# Fitting a minibinder to an FkbM family methyltransferase

How can a small protein cover exposed hydrocarbon while satisfying the polar groups beside it? This site on an FkbM family methyltransferase from Methanomicrobiales poses that problem, mixing oily and charged side chains across a helix, a strand and nearby loops.

Target sequence: MSRSTASSSPHLRHNASFITTRDGIRFSIISTPFRQITEIPEYWMEDIREDDHILDIGANIGAFCIRAAKKSSHVSAVEPFTTDILNTNITLNGVDIKVFCGALGDGFPTYIEWDGISSRVSTYRLSDLIQRAGGCDFLKCDCEGAEWKIRPVDLEGIRRIEMELHQPPIGGPINTELLQYISEKYAFSLDRVPVHGPLGLFGILHAWQP

Starting binder, 74 residues: MPLKPDDYKEEMDKLEKVIKKLKDKEKREKFLKFLRKMRRMFRKGELNPKGYFKLVINYNRVKELLKEEAEAER

Modelled complex:
């Protein structure tokens, strides 16, 4: 069954404009890897509280932040490249999310290659992103190695962390002060991301204050 | 997927290789003692994600010391 046929039929295009995941989340048309990035996320979300401020860094097409927004009204998302798709998906699900165009970093613009194009991207320290979001109780971070720019002081007051950690060459240099701080201040679990290529070498950190 | 036994073993083996390159005998023995403790805990099934973080931290600490030794020889 080919759903890729180019059709000018208005009815067919509308019927193929989005899909709905098993847990009821709508996403605009997505290529072959869609199921791997839109279905049940590997991030733990069950303990989101109604009053949590949630910050989704590396929001991509919204798989995490849209689900978070069904649980809390205080969701912010940070994404440098796919904000048009993200906003479309936000609208499809009828949720309210503050979207910031940019990336986590040290506050200096950097060049990031995406879809074969090198683009100049504004970066922000985590403390600045938290200020713009109005606070952060629950941090999700999937930012391709920029997580190592987080300083221990930036995590003060954050109850919950869901973070994909990257090893060199994808990410690094590894911030051992950050790892030490997390290991001292949080209970945590680490799940290795199944490798498809060199990614996911370190894993997904699930951290919570006891 | 949770960390598997091979993930711990790979990290311990990586750490051992870099420790053996250290010229400072006192530091080398300190890290070897840490690694022996981690291997004992691993064999008993007691090594957990906090232990995994310690392996990563010490691996990077040894790599920094190796850089310092290389700079001192120039």
């Amino acid at each position: 069954m080919s759903r890729s046929t180019a059709s000018s039929s208005p009815h067919l295009r509308h019927n193929a404009s989005f899909i709905t995941t098993r847990d009821g989340i709508r996403f605009s048309i997505i290529s072959t890897p869609f199921r791997q990035i839109t279905e049940i996320p590997e991030y733990w979300m069950e303990d989101i509280r109604e009053d949590d401020h949630i910050l989704d860094i590396g929001a991509n097409i919204g798989a995490f932040c849209i689900r978070a927004a069904k649980k809390s009204s205080h969701v912010s998302a940070v994404e440098p490249f796919t904000t048009d798709i993200l906003n479309t998906n936000i609208t499809l699900n009828g949720v309210d999310i503050k979207v910031f165009c940019g990336a986590l970093g040290d506050g200096f613009p950097t060049y990031i290659e995406w879809d074969g194009i090198s683009s100049r991207v504004s970066t922000y320290r985590l403390s600045d992103l938290i200020q713009r979001a109005g606070g952060c109780d629950f941090l999700k971070c999937d930012c391709e190695g920029a997580e190592w720019k987080i300083r221990p002081v930036d995590l003060e007051g954050i109850r919950r962390i869901e973070m994909e950690l990257h090893q060199p060459p994808i990410g690094g240099p590894i911030n051992t002060e950050l790892l030490q701080y997390i290991s001292e201040k949080y209970a945590f679990s680490l799940d290795r991301v199944p490798v498809h290529g060199p990614l996911g070498l370190f894993g997904i950190l699930h951290a919570w204050q006891p | 997927m949770p960390l598997k036994p091979d993930d711990y073993k790979e990290e311990m083996d990586k750490l051992e290789k870099v420790i053996k390159k250290l010229k400072d005998k006192e530091k080398r023995e300190k890290f070897l003692k840490f690694l022996r403790k981690m291997r004992r805990m691993f064999r008993k099934g007691e090594l957990n994600p906090k232990g995994y973080f310690k392996l990563v931290i010490n691996y990077n600490r040894v790599k920094e010391l190796l850089k310092e030794e290389a700079e001192a020889e120039r």

All structures and binding effects here are computed, and none has been measured.

Initially, binder helix 3 lies against target L179, F188 and L190, while the N-terminal loop and helix 1 meet target R192. Every substitution is in the binder, and each mutant is compared with the template, the best design so far.

## Mutant 1

Problem: Would P to N at position 2, F to V at 53 and I to N at 57 strengthen the predicted grip?

Solution: No, it weakens greatly, and no reliable pose emerges. In the template, loop residue P2 only grazes the target, but helix 3 residues F53 and I57 both cover target L179. Shrinking one and making the other polar probably strips that cover.

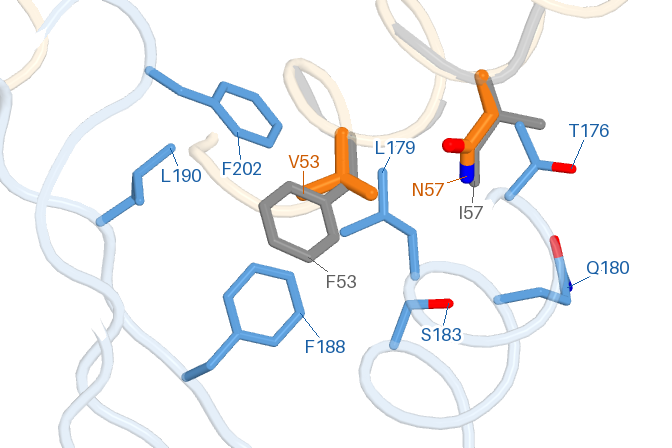
F to V at 53 and I to N at 57, overlaid on the template pose near target L179 and F188, with old side chains gray, new ones orange and target residues blue. In every panel, a dashed line is a polar contact in that particular model; the description keeps to bonds found in a majority of the models.

## Mutant 2

Problem: Do P to L at position 49 and N to Y at 60, both in helix 3, improve modelled complementarity?

Solution: Yes, predicted binding improves. Where P49 meets target F188, leucine also reaches S189 and L190. Binder Y60 rests on target I174, which asparagine only brushes. Both plausibly bury more hydrocarbon, and the N-terminal loop gains backbone hydrogen bonds to target R192. This becomes the template.

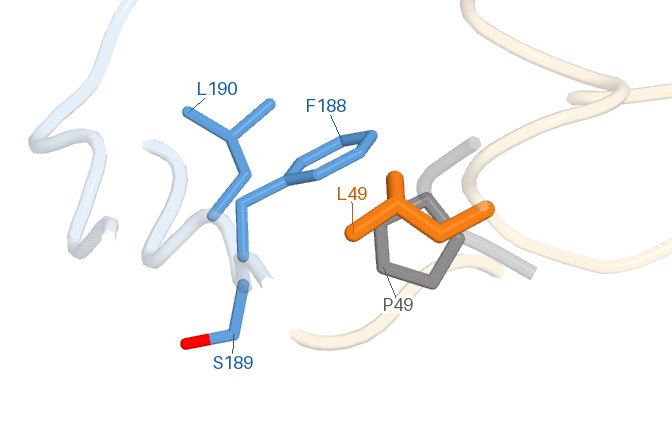
P to L at 49, beside target F188, S189 and L190.

## Mutant 3

Problem: How would Y to K at position 52 and Y to F at 60 change the interaction?

Solution: It is predicted to weaken sharply, with no dependable pose. The template's helix 3 tyrosines contact target L201 and I174, respectively. Phenylalanine keeps a ring, so the charged lysine is the likelier liability.

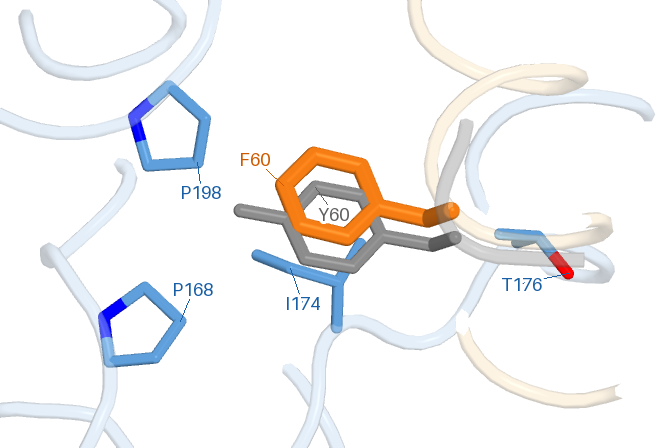
Y to F at 60, near target I174 and T176.

## Mutant 4

Problem: Would Y to F at position 52, V to I at 56 and R to K at 61 tighten the computed hold?

Solution: No, it loosens greatly, though these helix 3 substitutions look conservative. Position 56 still touches target L201, but F52 leaves it. Binder K61 barely reaches target T176 and Q180, losing arginine's packing and hydrogen bond, perhaps because it is shorter. The N-terminal loop also loses contacts.

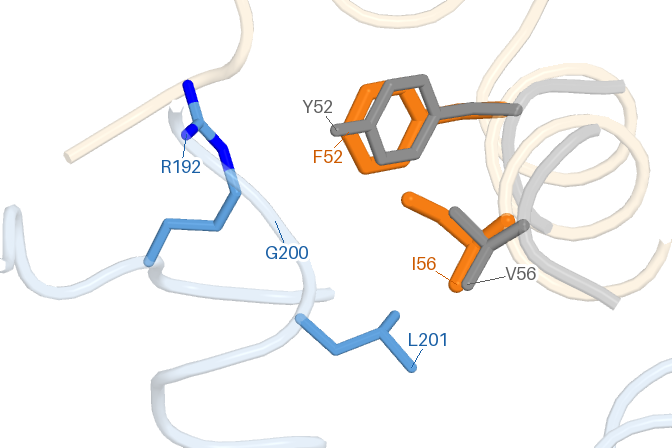
Y to F at 52 and V to I at 56, near target R192, G200 and L201.

## Mutant 5

Problem: Do D to E at position 7 and I to R at 57 improve the modelled fit?

Solution: No, predicted binding is far worse, and the pose is uncertain. Glutamate preserves the charge that pairs helix 1 residue D7 with target R192. Suspicion falls more on arginine, which puts a charge where isoleucine nestles against target T176, L179 and Q180.

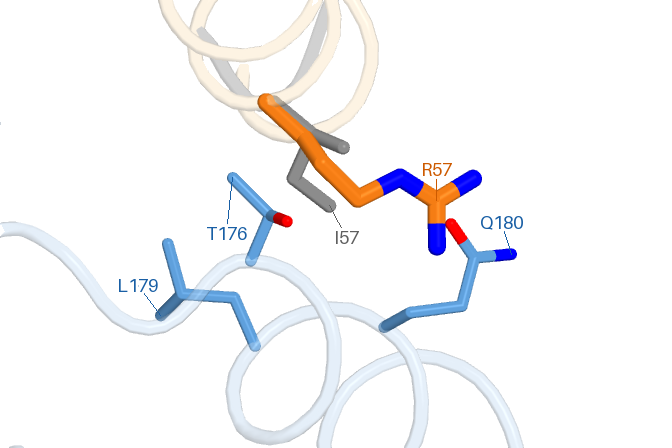
I to R at 57, overlaid on the template pose beside target T176, L179 and Q180.

## Mutant 6

Problem: How would F to M at position 53, K to Q at 54 and L to V at 66, all in helix 3, affect the interaction?

Solution: It is expected to strengthen. Flexible M53 keeps phenylalanine's contacts with target L179 and F188, exchanging L201 for S183. Binder Q54 hydrogen-bonds to target Q180, whereas lysine has no steady partner. Position 66 makes no lasting contact either way. Their separate contributions are unknown, and all carry forward.

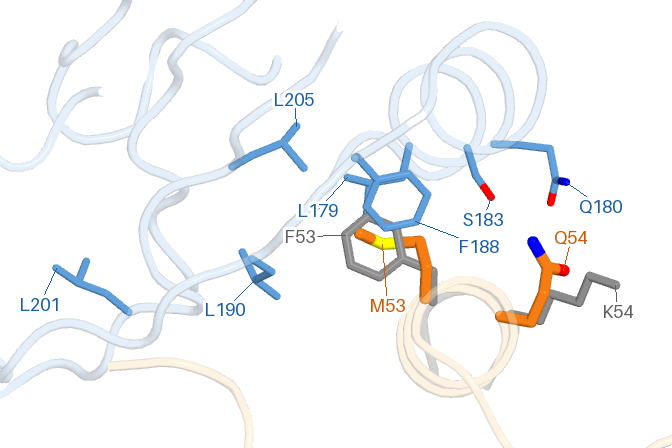
F to M at 53 and K to Q at 54, facing target L179, Q180, S183 and F188.

## Mutant 7

Problem: Would M to G at position 1 and L to P at 3 strengthen the predicted grip?

Solution: Yes, it strengthens, though the contacts do not show why. Before and after, position 1 forms a backbone hydrogen bond with target R192 and position 3 leans on that residue. Proline may stiffen the loop. This mutant becomes the template.

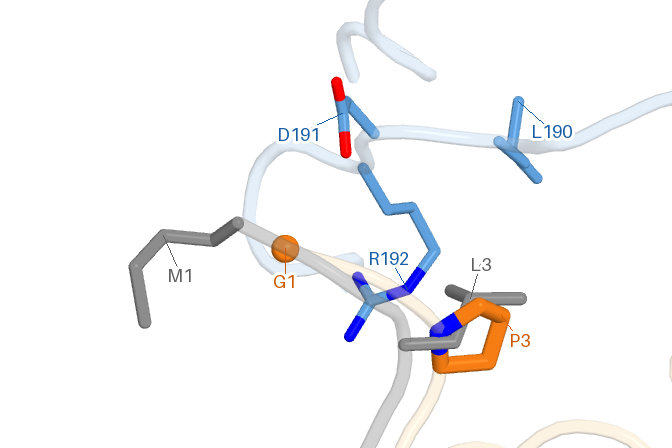
M to G at 1 and L to P at 3, alongside target L190, D191 and R192.

## Mutant 8

Problem: Do I to K at position 57, Y to H at 60 and R to E at 61 improve computed complementarity?

Solution: No, predicted binding falls steeply, without a trustworthy pose. In the template, Y60 hydrogen-bonds to target Q167 and R61 forms a salt bridge with target E177. Glutamate could repel E177, histidine has less reach than tyrosine, and lysine brings charge toward target L179.

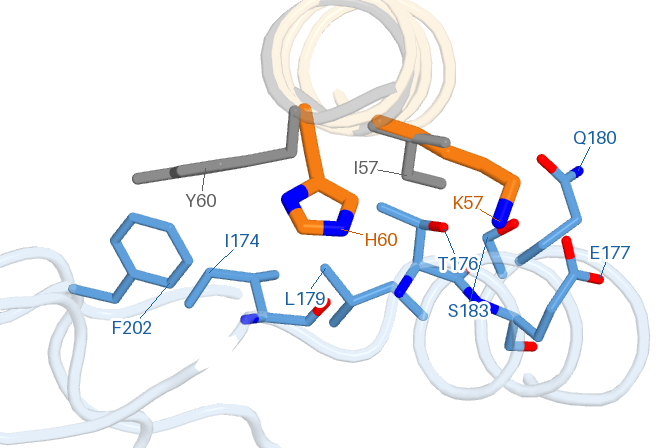
I to K at 57 and Y to H at 60, overlaid on the template pose near target I174, T176 and L179.

## Mutant 9

Problem: How would P to E at position 3, M to V at 53 and R to S at 61 change the interaction?

Solution: It would weaken greatly in the model. Position 3 lets go of target R192, V53 keeps target F188 but loses L179, and S61 lacks arginine's bonds to target E177 and Q180. The binder shifts, and new helix 1 contacts apparently cannot compensate.

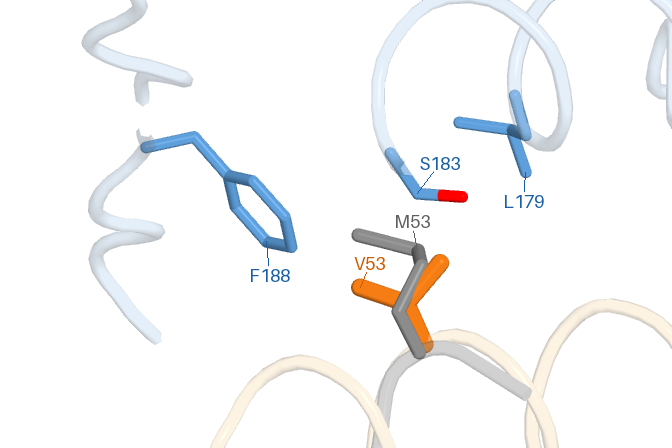
M to V at 53, near target L179, S183 and F188.

## Mutant 10

Problem: Would E to A at position 10 and Y to F at 52 strengthen the modelled grip?

Solution: No, predicted binding stays roughly where it is, and the template stands. Like tyrosine, F52 lies against target L190 and R192, suggesting the hydroxyl is dispensable here. Helix 1 loses E10's contact with target V195 and D7's salt bridge at little apparent cost.

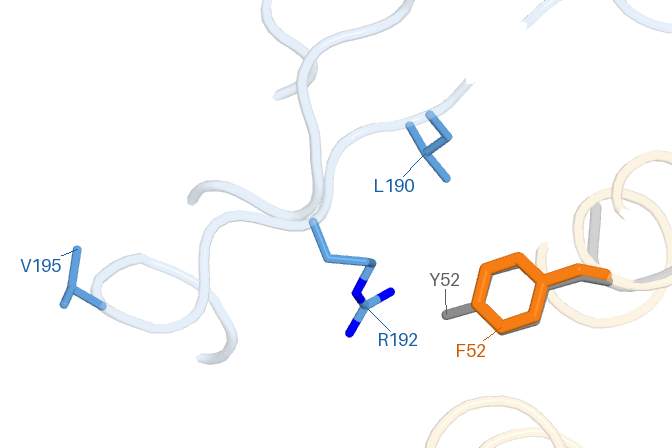
Y to F at 52, beside target L190, R192 and V195.

## Mutant 11

Problem: Do P to E at position 3 and E to Q at 10 improve the computed fit?

Solution: No, predicted binding worsens. Binder Q10 loses target V195, while E3 leaves target R192 and G1's backbone hydrogen bond disappears. Since mutant 10 tolerates losing the V195 contact, the loop substitution is the likelier cause.

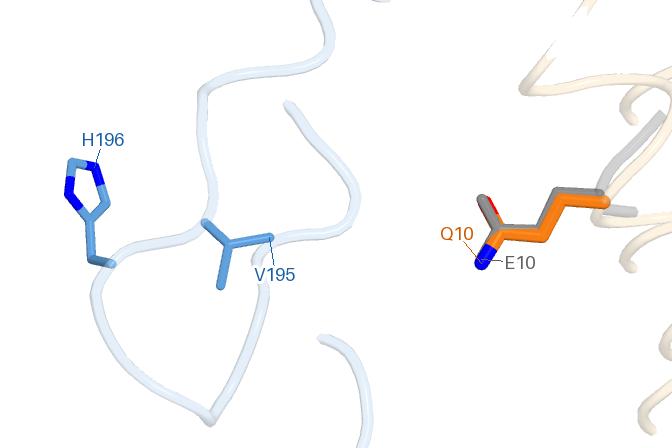
E to Q at 10, near target V195 and H196.

## Mutant 12

Problem: How would P to V at position 3 and E to K at 10 alter the interaction?

Solution: It likely wouldn't change, by prediction, so the template stays. Binder V3 keeps target R192 and adds L190, while K10 trades target V195 for L199. Position 3 seems to suit nonpolar side chains, and position 10 looks permissive.

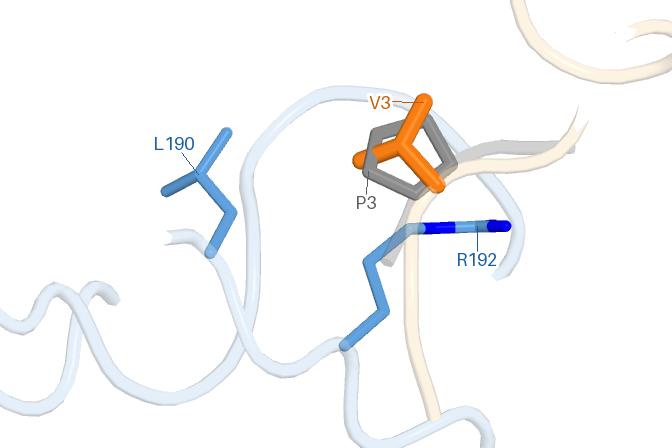
P to V at 3, against target L190 and R192.

## Mutant 13

Problem: Would Y to E at position 52, I to V at 57 and R to T at 61 strengthen the predicted hold?

Solution: No, it weakens severely. Binder E52 gains a salt bridge to target R192 but gives up the ring's packing on L190, and G1 and D7 lose R192 as the pose moves. Smaller V57 retains only target L179, and T61 loses arginine's polar bonds.

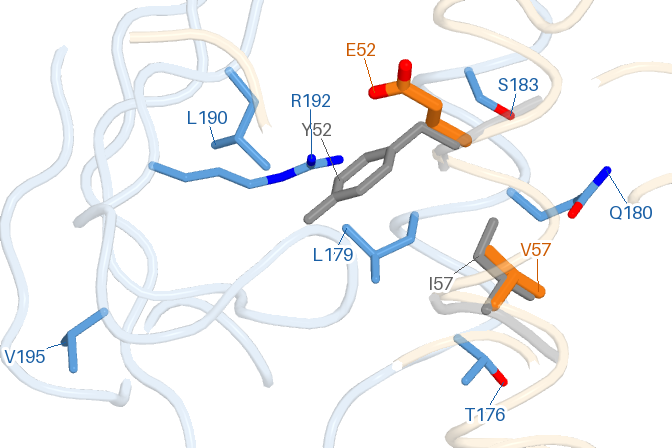
I to V at 57 and Y to E at 52, with target L179, L190 and R192.

## Mutant 14

Problem: Do V to A at position 56, I to V at 57 and Y to F at 60 improve modelled complementarity?

Solution: No, predicted binding declines. Binder A56 touches target L201, where valine has no steady contact, but V57 loses target Q180. Binder F60 keeps target I174 yet lacks the hydroxyl to bond with Q167. Either loss could contribute.

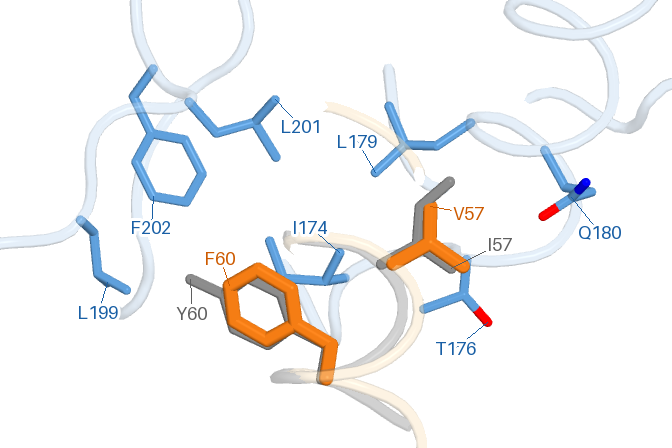
Y to F at 60 and I to V at 57, near target I174, T176, L179 and Q180.

## Mutant 15

Problem: How would G to E at position 1, Y to E at 52 and I to M at 57 change the interaction?

Solution: It is predicted to weaken greatly. Position 1 loses its backbone bond to target R192, M57 loses target T176, and the binder shifts. Again E52 pairs with R192 while leaving target L190, suggesting that a salt bridge poorly replaces the ring.

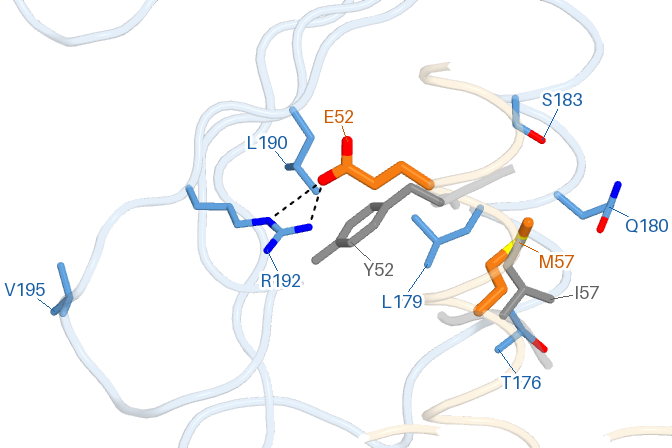
I to M at 57 and Y to E at 52, with target T176, L179, L190 and R192.

## Mutant 16

Problem: Would M to R at position 53 and I to L at 57 strengthen the computed grip?

Solution: No, it weakens drastically, leaving no credible pose. Arginine probably forces charge against target L179 and F188, which methionine covers. Leucine's different branching may also fit target T176, L179 and Q180 less well.

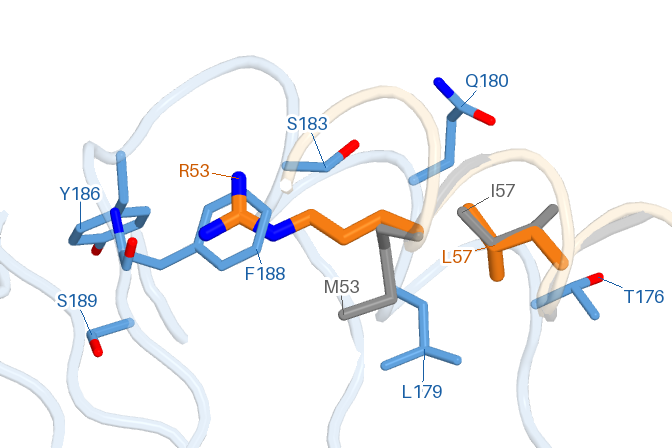
I to L at 57 and M to R at 53, overlaid on the template pose near target L179 and F188.

## What this target wants

The best design is mutant 7, which includes the substitutions of mutants 2 and 6. It has a confidently modelled interface and is predicted to bind far better than the start.

Final binder: GPPKPDDYKEEMDKLEKVIKKLKDKEKREKFLKFLRKMRRMFRKGELNLKGYMQLVINYYRVKELVKEEAEAER

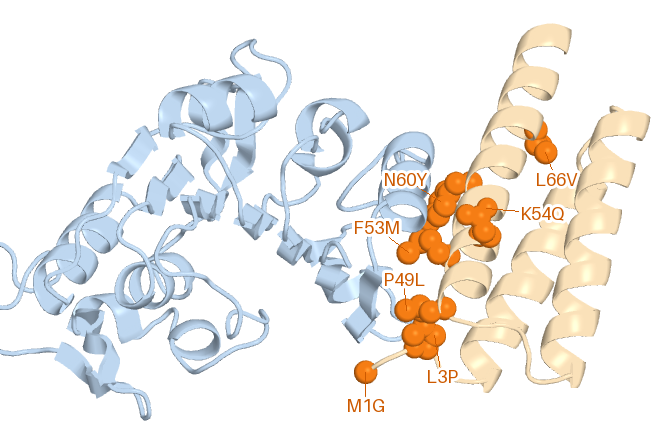
The final complex, with the target pale blue, the binder pale orange and side chains that differ from the start as orange spheres.

The predictions favor a nonpolar core on binder helix 3: L49 and M53 over target F188, an aromatic ring at 52 on target L190, and I57 against target L179. Around it, they favor polar groups with reach: Q54 to target Q180, Y60 to target Q167, and R61 to target E177 and Q180. In the loop, they favor G1 bonding to the backbone of target R192, with proline or valine at 3. Position 10 tolerates variety.

The predictions disfavor charge at 52, 53 or 57, glutamate at 3, valine at 53, and any tested replacement of I57 or R61. Because substitutions always come in groups, each of these preferences remains an inference.